# Reading a Minibinder Interface on Thiamine Pyrophosphokinase

## The target and its site

The target was thiamine pyrophosphokinase from *Sphingobacterium*, an enzyme that converts thiamine into its active cofactor, thiamine pyrophosphate. The binder was a minibinder of 66 residues, built from three helices. Every structure and binding effect described here was computed, not measured.

Target sequence: MSSHHIVRENQEPALLVEDFAALSEEYLGQLLEWSPTIITSLENLDYFLTRDIKVDILYGVEKISEAQEEIKYLPRTANFWKDTLAYLVENKYKAVNIMAHALQEDFLIAAEAINSVVFVKNVRYVIVRSRYEKWKTAGQKMFIDPAQVKSFNGLKYISDTIFEVEQEGFVHIEMNSDKFIFVGEEI

Starting binder sequence: SEREAIYRFYHQKKREFMAKYGRGSTKARRRRFFNDTFAEIRRRWPGASDDLLADVRAYMKEDMFR

The two are predicted to dock like this:
């Protein structure tokens, strides 16, 4: 018997779905291969049903029937983001993928408790503080509020929030503070 | 550096994989690619520290599957 215990996480990153336009069907399919716990609202349910994708939790609606005991219902107390992220943290999820219409302050607030990746309009946002380092391919776009950036290497500033990777290799970004911010990556 | 060489190798192998299978690759193919590539990294850089290899593995997992 091994001298230390392996702690097994029984759950892959959860998937919170507000907006299907956040990702292409192909990319969404890749996320679904891990059989994530899926939380969405009633208006999105038909999308999953027509594709034979089981939804685990419906937000903000009453239980429809006992024949749907496999579906859990999460009551509305504040809003979709606050309530679903609190649920995930309370149920000890370590990570979440979020398909959203827009970036939200609630994602930054939750970042201390749960590792979040947010997809908006085909951009992958990670939530970081202090610094960012990642291997990138030349010509890839990145989206960062330049007011939050103290220094950067491996990138060229273009305009607004748009940076471009100069050459294949590590990109380094040092932030002005330790607060959580979004760093967007073109996908 | 050793770290840069490993990351460059991984991304070269990923480009080859994506050229062959595209974004429509199955979970099984991606898991096989992940396992084979990480095993090859260990063979090519046998002196790499456990900390470096753990970082590389975590990076590859996020890059391939998230």

The binder sat against two neighbouring surfaces of the target. One was a helix carrying Glu26, Tyr27, Gln30, Glu33 and Trp34. The other was a group of strands that included Asn97, Asn115, Arg124, Glu133, Lys134, Trp135 and Phe170, with Glu168 in a nearby loop. The site therefore mixed exposed aromatic rings with charges of both signs.

In the starting model, binder helix 1 lay over Trp135 and Phe170, helix 2 faced the target helix, and helix 3 ran toward Arg124 and Lys134. Each variant below was made from the parent sequence, meaning the best design so far, which was replaced only when a variant was predicted to bind better.

## Helix 1 and the C-terminal arginine

The first variant combined p.Tyr7Ser with p.Arg66Val. Binder Tyr7, in helix 1, packed on target Trp135 and Phe170. Arg66, at the C-terminus, hydrogen-bonded to Tyr27, Val96, Asn97 and Asn115. The pair was predicted to be unfavorable for binding, and the parent sequence stood. Ser7 still reached both rings, but Val66 only grazed the target. An aliphatic side chain cannot hydrogen-bond, which probably contributed.

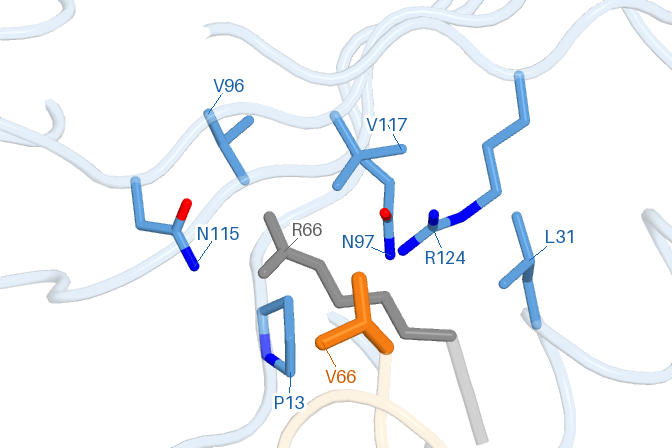
Close-up of p.Arg66Val near target residues Asn97, Asn115 and Arg124, with the old side chain in gray, the new one in orange and the target's residues in blue. Throughout, dashed lines are the polar contacts of just the one model drawn; the discussion ignores those that don't recur across predictions.

The next variant carried p.Arg8Leu and p.Arg30Glu. Arg8 lay along Trp135 from helix 1, while Arg30, in helix 2, rested on target Gln30. Following these mutations, the modelled complex showed impaired binding, so neither was kept. Leu8 still covered Trp135, but Glu30 had no lasting contact, and Arg66 lost its side-chain bonds to Asn97 and Asn115. Placing a negative charge near an acidic target helix may have been part of the cost.

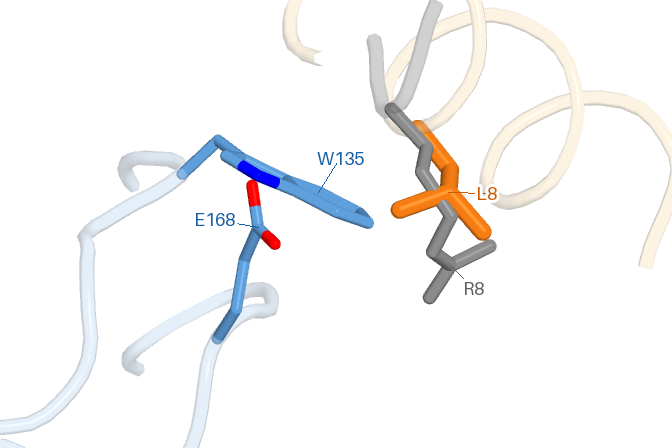
Close-up of p.Arg8Leu near target residues Trp135 and Glu168.

## The helix 2 face and helix 3

Next came p.Arg23Leu with p.Lys27Arg. Arg23, in the loop before helix 2, packed on target Glu26 and bonded to it through its backbone. Lys27, in helix 2, packed on Glu33 and Trp34. Carrying both mutations, the binder was predicted to be essentially unchanged in binding relative to the parent sequence, which was retained. Leu23 still packed on Glu26 without the hydrogen bond, and Arg27 kept Glu33 but not Trp34. Position 27 kept its positive charge, which may help explain the small effect.

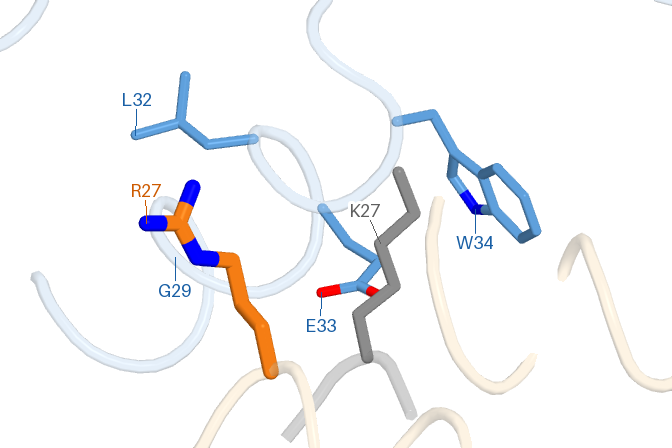
Close-up of p.Lys27Arg near target residues Glu33 and Trp34.

Another variant joined p.Tyr59Phe to p.Arg66Ile. Tyr59, in helix 3, packed on target Lys134, and Arg66 held the hydrogen bonds already described. The combination was predicted to be roughly neutral for binding, and the parent sequence remained. Phe59 still packed on Lys134, while Ile66 gave up the polar contacts and settled on Trp34. Phe65 moved from Trp34 to Tyr27 and Gln30, and Glu62 added a salt bridge to Lys134. These gains may have offset the losses.

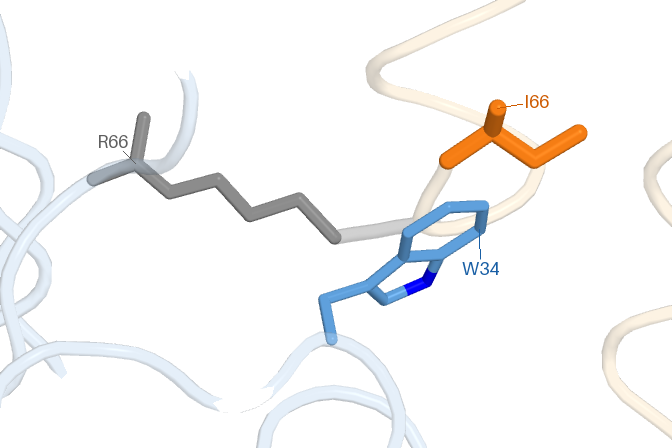
Close-up of p.Arg66Ile near target residue Trp34, with the old binder laid onto the new pose.

The following variant paired p.Arg29Gln, at a helix 2 position with no steady target contact, with p.Tyr59His, which replaced the tyrosine on Lys134. Following these mutations, the complex was predicted to show improved binding, and both were carried forward into a new parent sequence. Gln29 still made no steady contact, and His59 only brushed Trp135. The pose shifted, with Arg66 packing on Tyr27 but losing several hydrogen bonds. The contacts do not explain the gain.

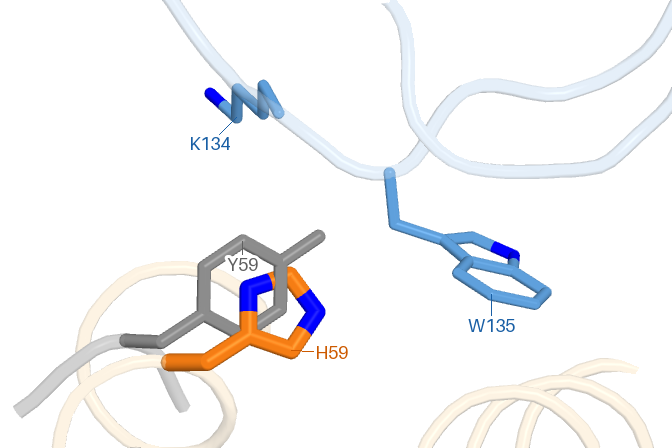
Close-up of p.Tyr59His near target residues Lys134 and Trp135.

## Helix 1 over Trp135 and Phe170

Two helix 1 mutations came next, p.Arg3Ser and p.Tyr7Arg. Arg3 formed a salt bridge with target Glu133 and packed on Phe170, beside Tyr7 on Trp135 and Phe170. Carrying them, the binder was predicted to be greatly impaired in binding relative to the parent sequence, which was kept. The model was too uncertain for its contacts to be read. Ser3 is too short and uncharged to replace arginine's salt bridge, a plausible part of the loss.

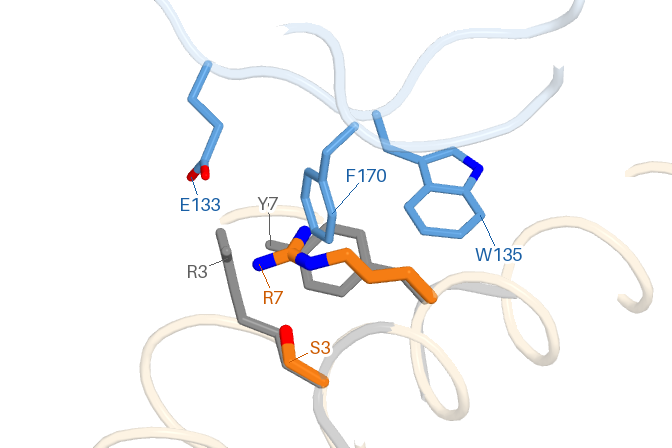
Close-up of p.Arg3Ser and p.Tyr7Arg near target residues Glu133, Trp135 and Phe170, with the variant laid onto the parent's pose.

A triple variant held p.Tyr7Trp, p.Arg8Leu and p.Arg30Lys. In the current parent, Arg8 packed on Trp135 and also formed a salt bridge with Glu168, while Arg30 paired with Glu33. The three mutations together were predicted to be strongly unfavorable for binding and were dropped. Trp7 still covered both rings, and Lys30 still paired with Glu33. Leu8 kept Trp135 but could not pair with Glu168, a likely contributor. Glu4 also lost Trp135, and Arg66 lost Tyr27.

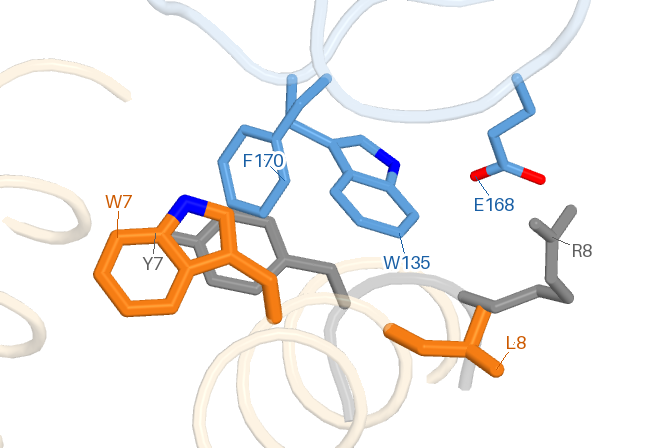
Close-up of p.Tyr7Trp and p.Arg8Leu near target residues Trp135, Glu168 and Phe170.

Then p.Arg8Pro was tested with p.His11Lys. Arg8 had its contacts with Trp135 and Glu168, and His11 packed on Trp135 one helical turn further along. Following these mutations, the complex was predicted to show severely impaired binding, and the parent sequence was unchanged. No contacts could be assigned with confidence. Proline tends to disrupt a helix, which probably mattered here.

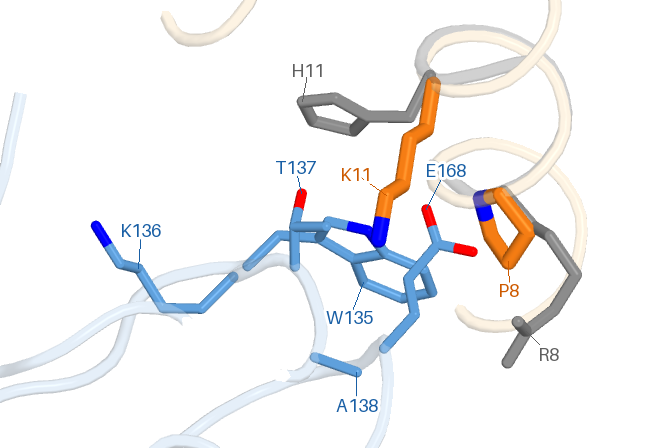
Close-up of p.Arg8Pro and p.His11Lys near target residues Trp135 and Glu168, with the variant laid onto the parent's pose.

Another triple variant contained p.Arg3His, p.His11Trp and p.Arg30Tyr. The residues replaced were the Glu133 partner, the histidine on Trp135 and the Glu33 partner. Carrying all three, the binder was predicted to be far worse in binding than the parent sequence, which stayed in place. Its modelled pose was again unreliable. Tyrosine cannot supply arginine's positive charge opposite Glu33, one possible reason among several.

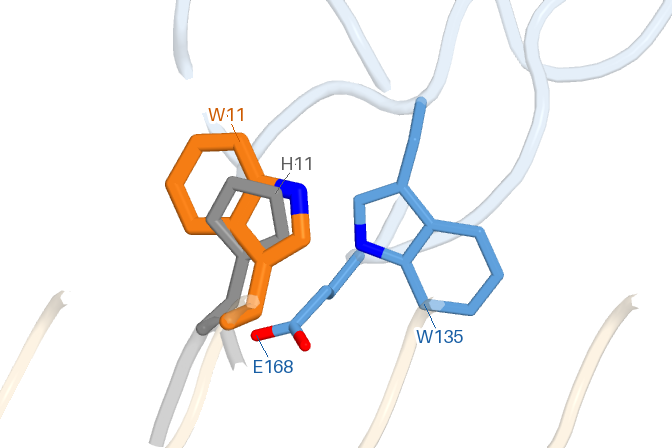
Close-up of p.His11Trp near target residues Trp135 and Glu168.

## Helix 1 together with the end of helix 3

Here p.Tyr7Arg reappeared, now with p.Phe65Ile. Tyr7 covered Trp135 and Phe170, and Phe65, near the end of helix 3, packed on target Trp34 and bonded to it through its backbone. The combination was predicted to be highly unfavorable for binding, so the parent sequence held. The binder adopted a different pose, in which Arg7 only skimmed Phe170 and the backbone at Ile65 bonded to Gln30 instead. Losing two aromatic side chains from an aromatic site probably hurt.

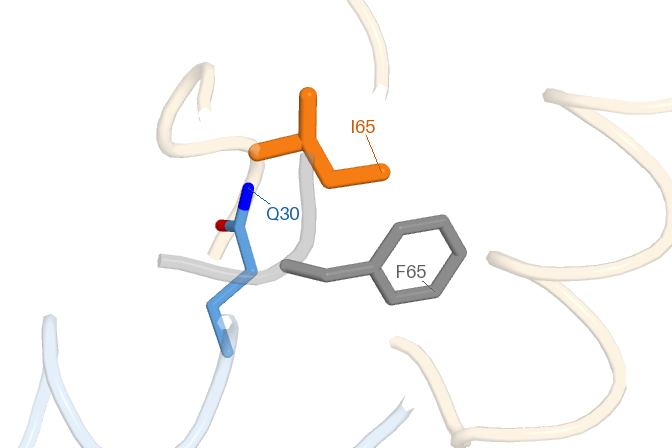
Close-up of p.Phe65Ile near target residue Gln30, with the old binder laid onto the new pose.

The next variant combined p.Arg3Leu with p.His59Tyr, which restored the starting residue at position 59. Arg3 spanned Glu133 and Phe170, and His59 lightly touched Trp135. Following these mutations, the predicted complex showed impaired binding, and neither was retained. Tyr59 gained contacts with Lys134 and Trp135, including a hydrogen bond to the Trp135 backbone. Leu3 kept only Phe170, Arg8 lost Glu168, and His11 moved from Trp135 to Thr137. The lost salt bridges may have outweighed the new contacts.

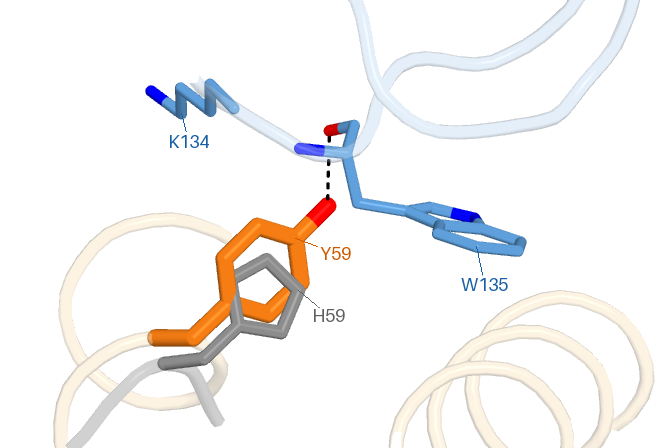
Close-up of p.His59Tyr near target residues Lys134 and Trp135.

Then p.Tyr7Val was joined to p.Phe65Tyr, altering the side chain over Trp135 and Phe170 and the one on Trp34. Carrying both, the binder was predicted to be heavily impaired in binding relative to the parent sequence, which was kept. Val7 still met both rings and Tyr65 still packed on Trp34, though its backbone bond was gone. Arg8 lost Glu168 and Arg66 lost Tyr27. Valine's smaller, non-aromatic side chain may have covered the rings less well.

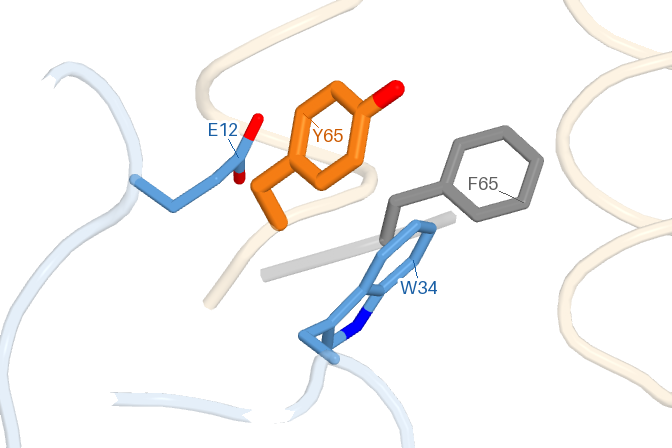
Close-up of p.Phe65Tyr near target residues Glu12 and Trp34.

## Charged positions across the three helices

A charge-focused variant carried p.Arg8Lys, p.Arg30Glu and p.Glu62Asp. Arg8 paired with Glu168, Arg30 with Glu33, and Glu62, in helix 3, with Arg124. The trio was predicted to be strongly unfavorable for binding and was set aside. Lys8 kept Trp135 but not Glu168, Glu30 made no steady contact, and Asp62 paired with Lys134 instead of Arg124. Glu30 would repel Glu33, a likely part of the penalty.

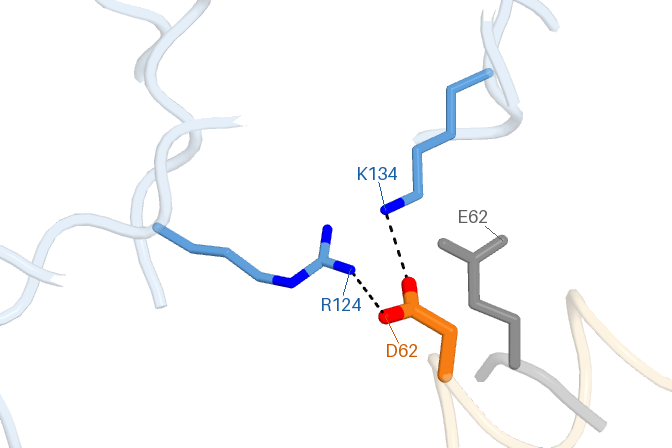
Close-up of p.Glu62Asp near target residues Arg124 and Lys134.

The next set was p.Arg3Trp, p.Glu4Ile and p.His59Arg. Arg3 held Glu133 and Phe170, Glu4 packed on Trp135 and Phe170, and His59 grazed Trp135. Following these mutations, the complex was predicted to show greatly impaired binding, leaving the parent sequence as it was. Trp3 kept Phe170, Ile4 kept both rings, and Arg59 barely met Phe170. Some backbone hydrogen bonds appeared, but the salt bridges to Glu133, Glu168 and Arg124 disappeared, which probably weighed more.

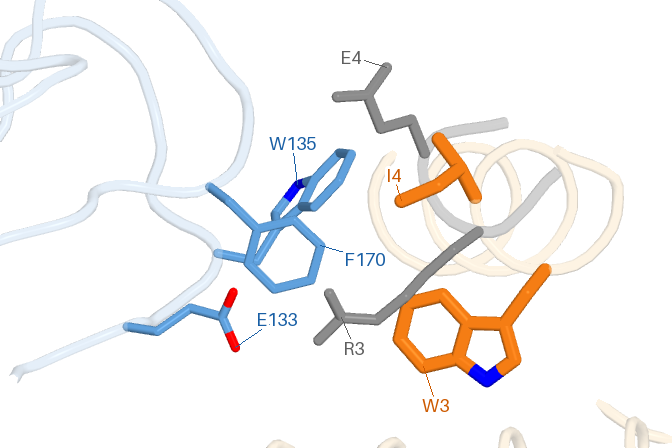
Close-up of p.Arg3Trp and p.Glu4Ile near target residues Glu133, Trp135 and Phe170.

Positions 3 and 7 changed together again in p.Arg3Tyr with p.Tyr7Asn, replacing the Glu133 partner and the aromatic cover over Trp135 and Phe170. Carrying this pair, the binder was predicted to be far poorer in binding than the parent sequence, which remained. No trustworthy set of contacts emerged. Asparagine is small and polar, so it probably suited the two rings poorly.

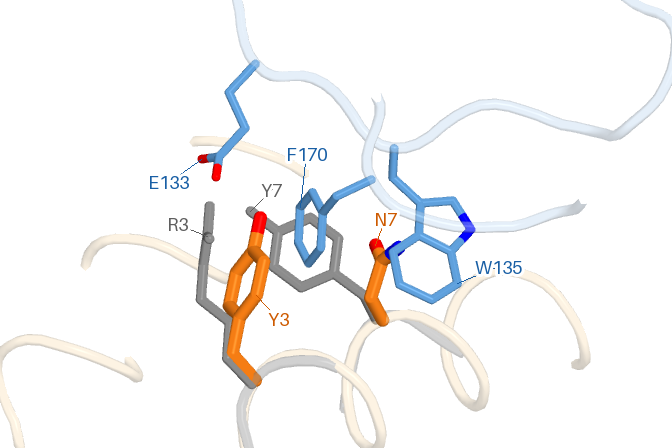
Close-up of p.Arg3Tyr and p.Tyr7Asn near target residues Glu133, Trp135 and Phe170, with the variant laid onto the parent's pose.

Another variant combined p.Lys27Phe, p.Ile41Leu and p.Glu62Asp. Lys27 packed on Trp34, Ile41 had no steady target contact, and Glu62 paired with Arg124. The three together were predicted to be favorable for binding and were all carried forward as the new parent sequence. Phe27 packed on Glu33 and Trp34, Asp62 paired with both Arg124 and Lys134, and Arg66 regained hydrogen bonds to Tyr27 and Val96. An aromatic ring suits Trp34, which may have helped, but the shares of the three mutations cannot be separated.

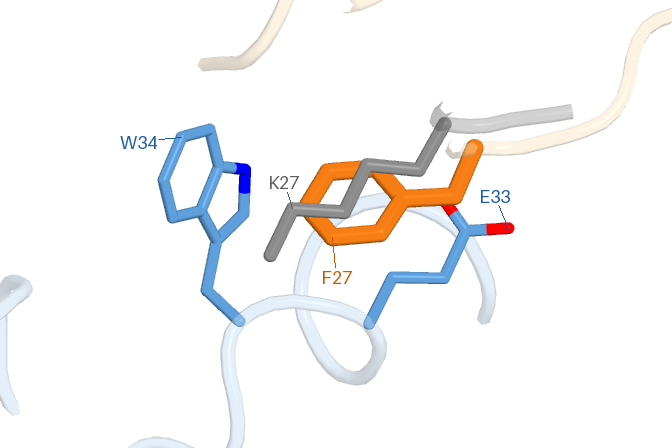
Close-up of p.Lys27Phe near target residues Glu33 and Trp34.

The last variant joined p.Glu4Leu to p.Lys61Arg. Glu4 packed on Trp135 and Phe170, and Lys61, in helix 3, formed a salt bridge with target Glu12. Following these mutations, the modelled complex showed impaired binding, and both were discarded. Leu4 kept its two ring contacts, but Arg61 had no steady partner and Arg8 lost Glu168. Arg66 also came close to the like-charged Arg124. The lost charge pairing is a reasonable explanation.

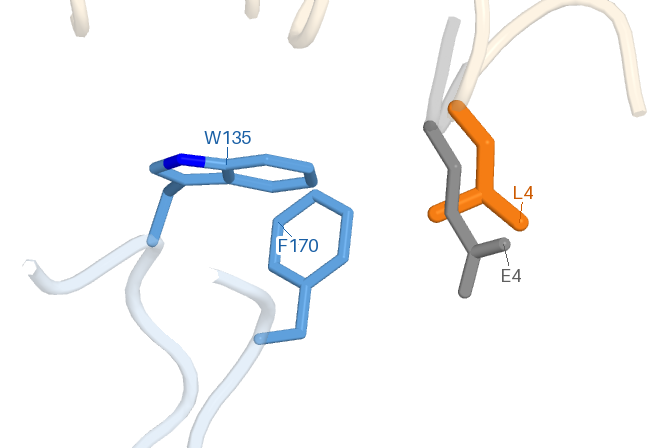
Close-up of p.Glu4Leu near target residues Trp135 and Phe170.

## The final design

The best design was therefore the parent sequence that entered the last comparison, carrying p.Lys27Phe, p.Arg29Gln, p.Ile41Leu, p.Tyr59His and p.Glu62Asp. It was predicted to bind far better than the starting design.

Final binder sequence: SEREAIYRFYHQKKREFMAKYGRGSTFAQRRRFFNDTFAELRRRWPGASDDLLADVRAHMKDDMFR

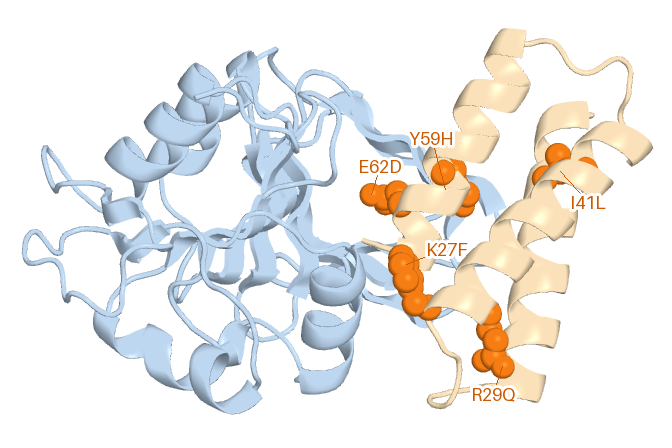
The whole final complex, with the target in pale blue, the binder in pale orange and the side chains that differ from the start shown as orange spheres.

## What this target wants from a binder

The predictions favored a helix 1 that combines aromatic cover with positive charge. Tyr7 lay over Trp135 and Phe170, and every variant that replaced it, even with tryptophan, was predicted to be worse. Arg3 and Arg8 each joined a ring contact to a salt bridge, with Glu133 and Glu168 respectively, and no substitute at either position appeared in a better design. His11 on Trp135 and Glu4 over both rings were also best left alone. All these changes came in combinations, so the cost of each one remains uncertain.

Facing the target helix, an aromatic residue at position 27 and Phe65 suited Trp34, while Arg30 suited Glu33. Acidic residues at position 30 are best avoided, since both variants with Glu30 were predicted to be worse. In helix 3, Asp62 could pair with Arg124 and Lys134, but it appeared in one poorer variant as well as the final design, so its value depends on its surroundings. Lys61 opposite Glu12 is worth keeping, though it was tested only alongside a change at Glu4.

Position 59 favored histidine over tyrosine, with no clear explanation in the contacts. Arg66 made many polar contacts, yet one variant without them was predicted to be about neutral, so it looks useful but not clearly essential. Overall, the predictions favor keeping the aromatic cover and matched charges, and avoiding proline within helix 1 and any change that leaves the target's acidic residues unpaired.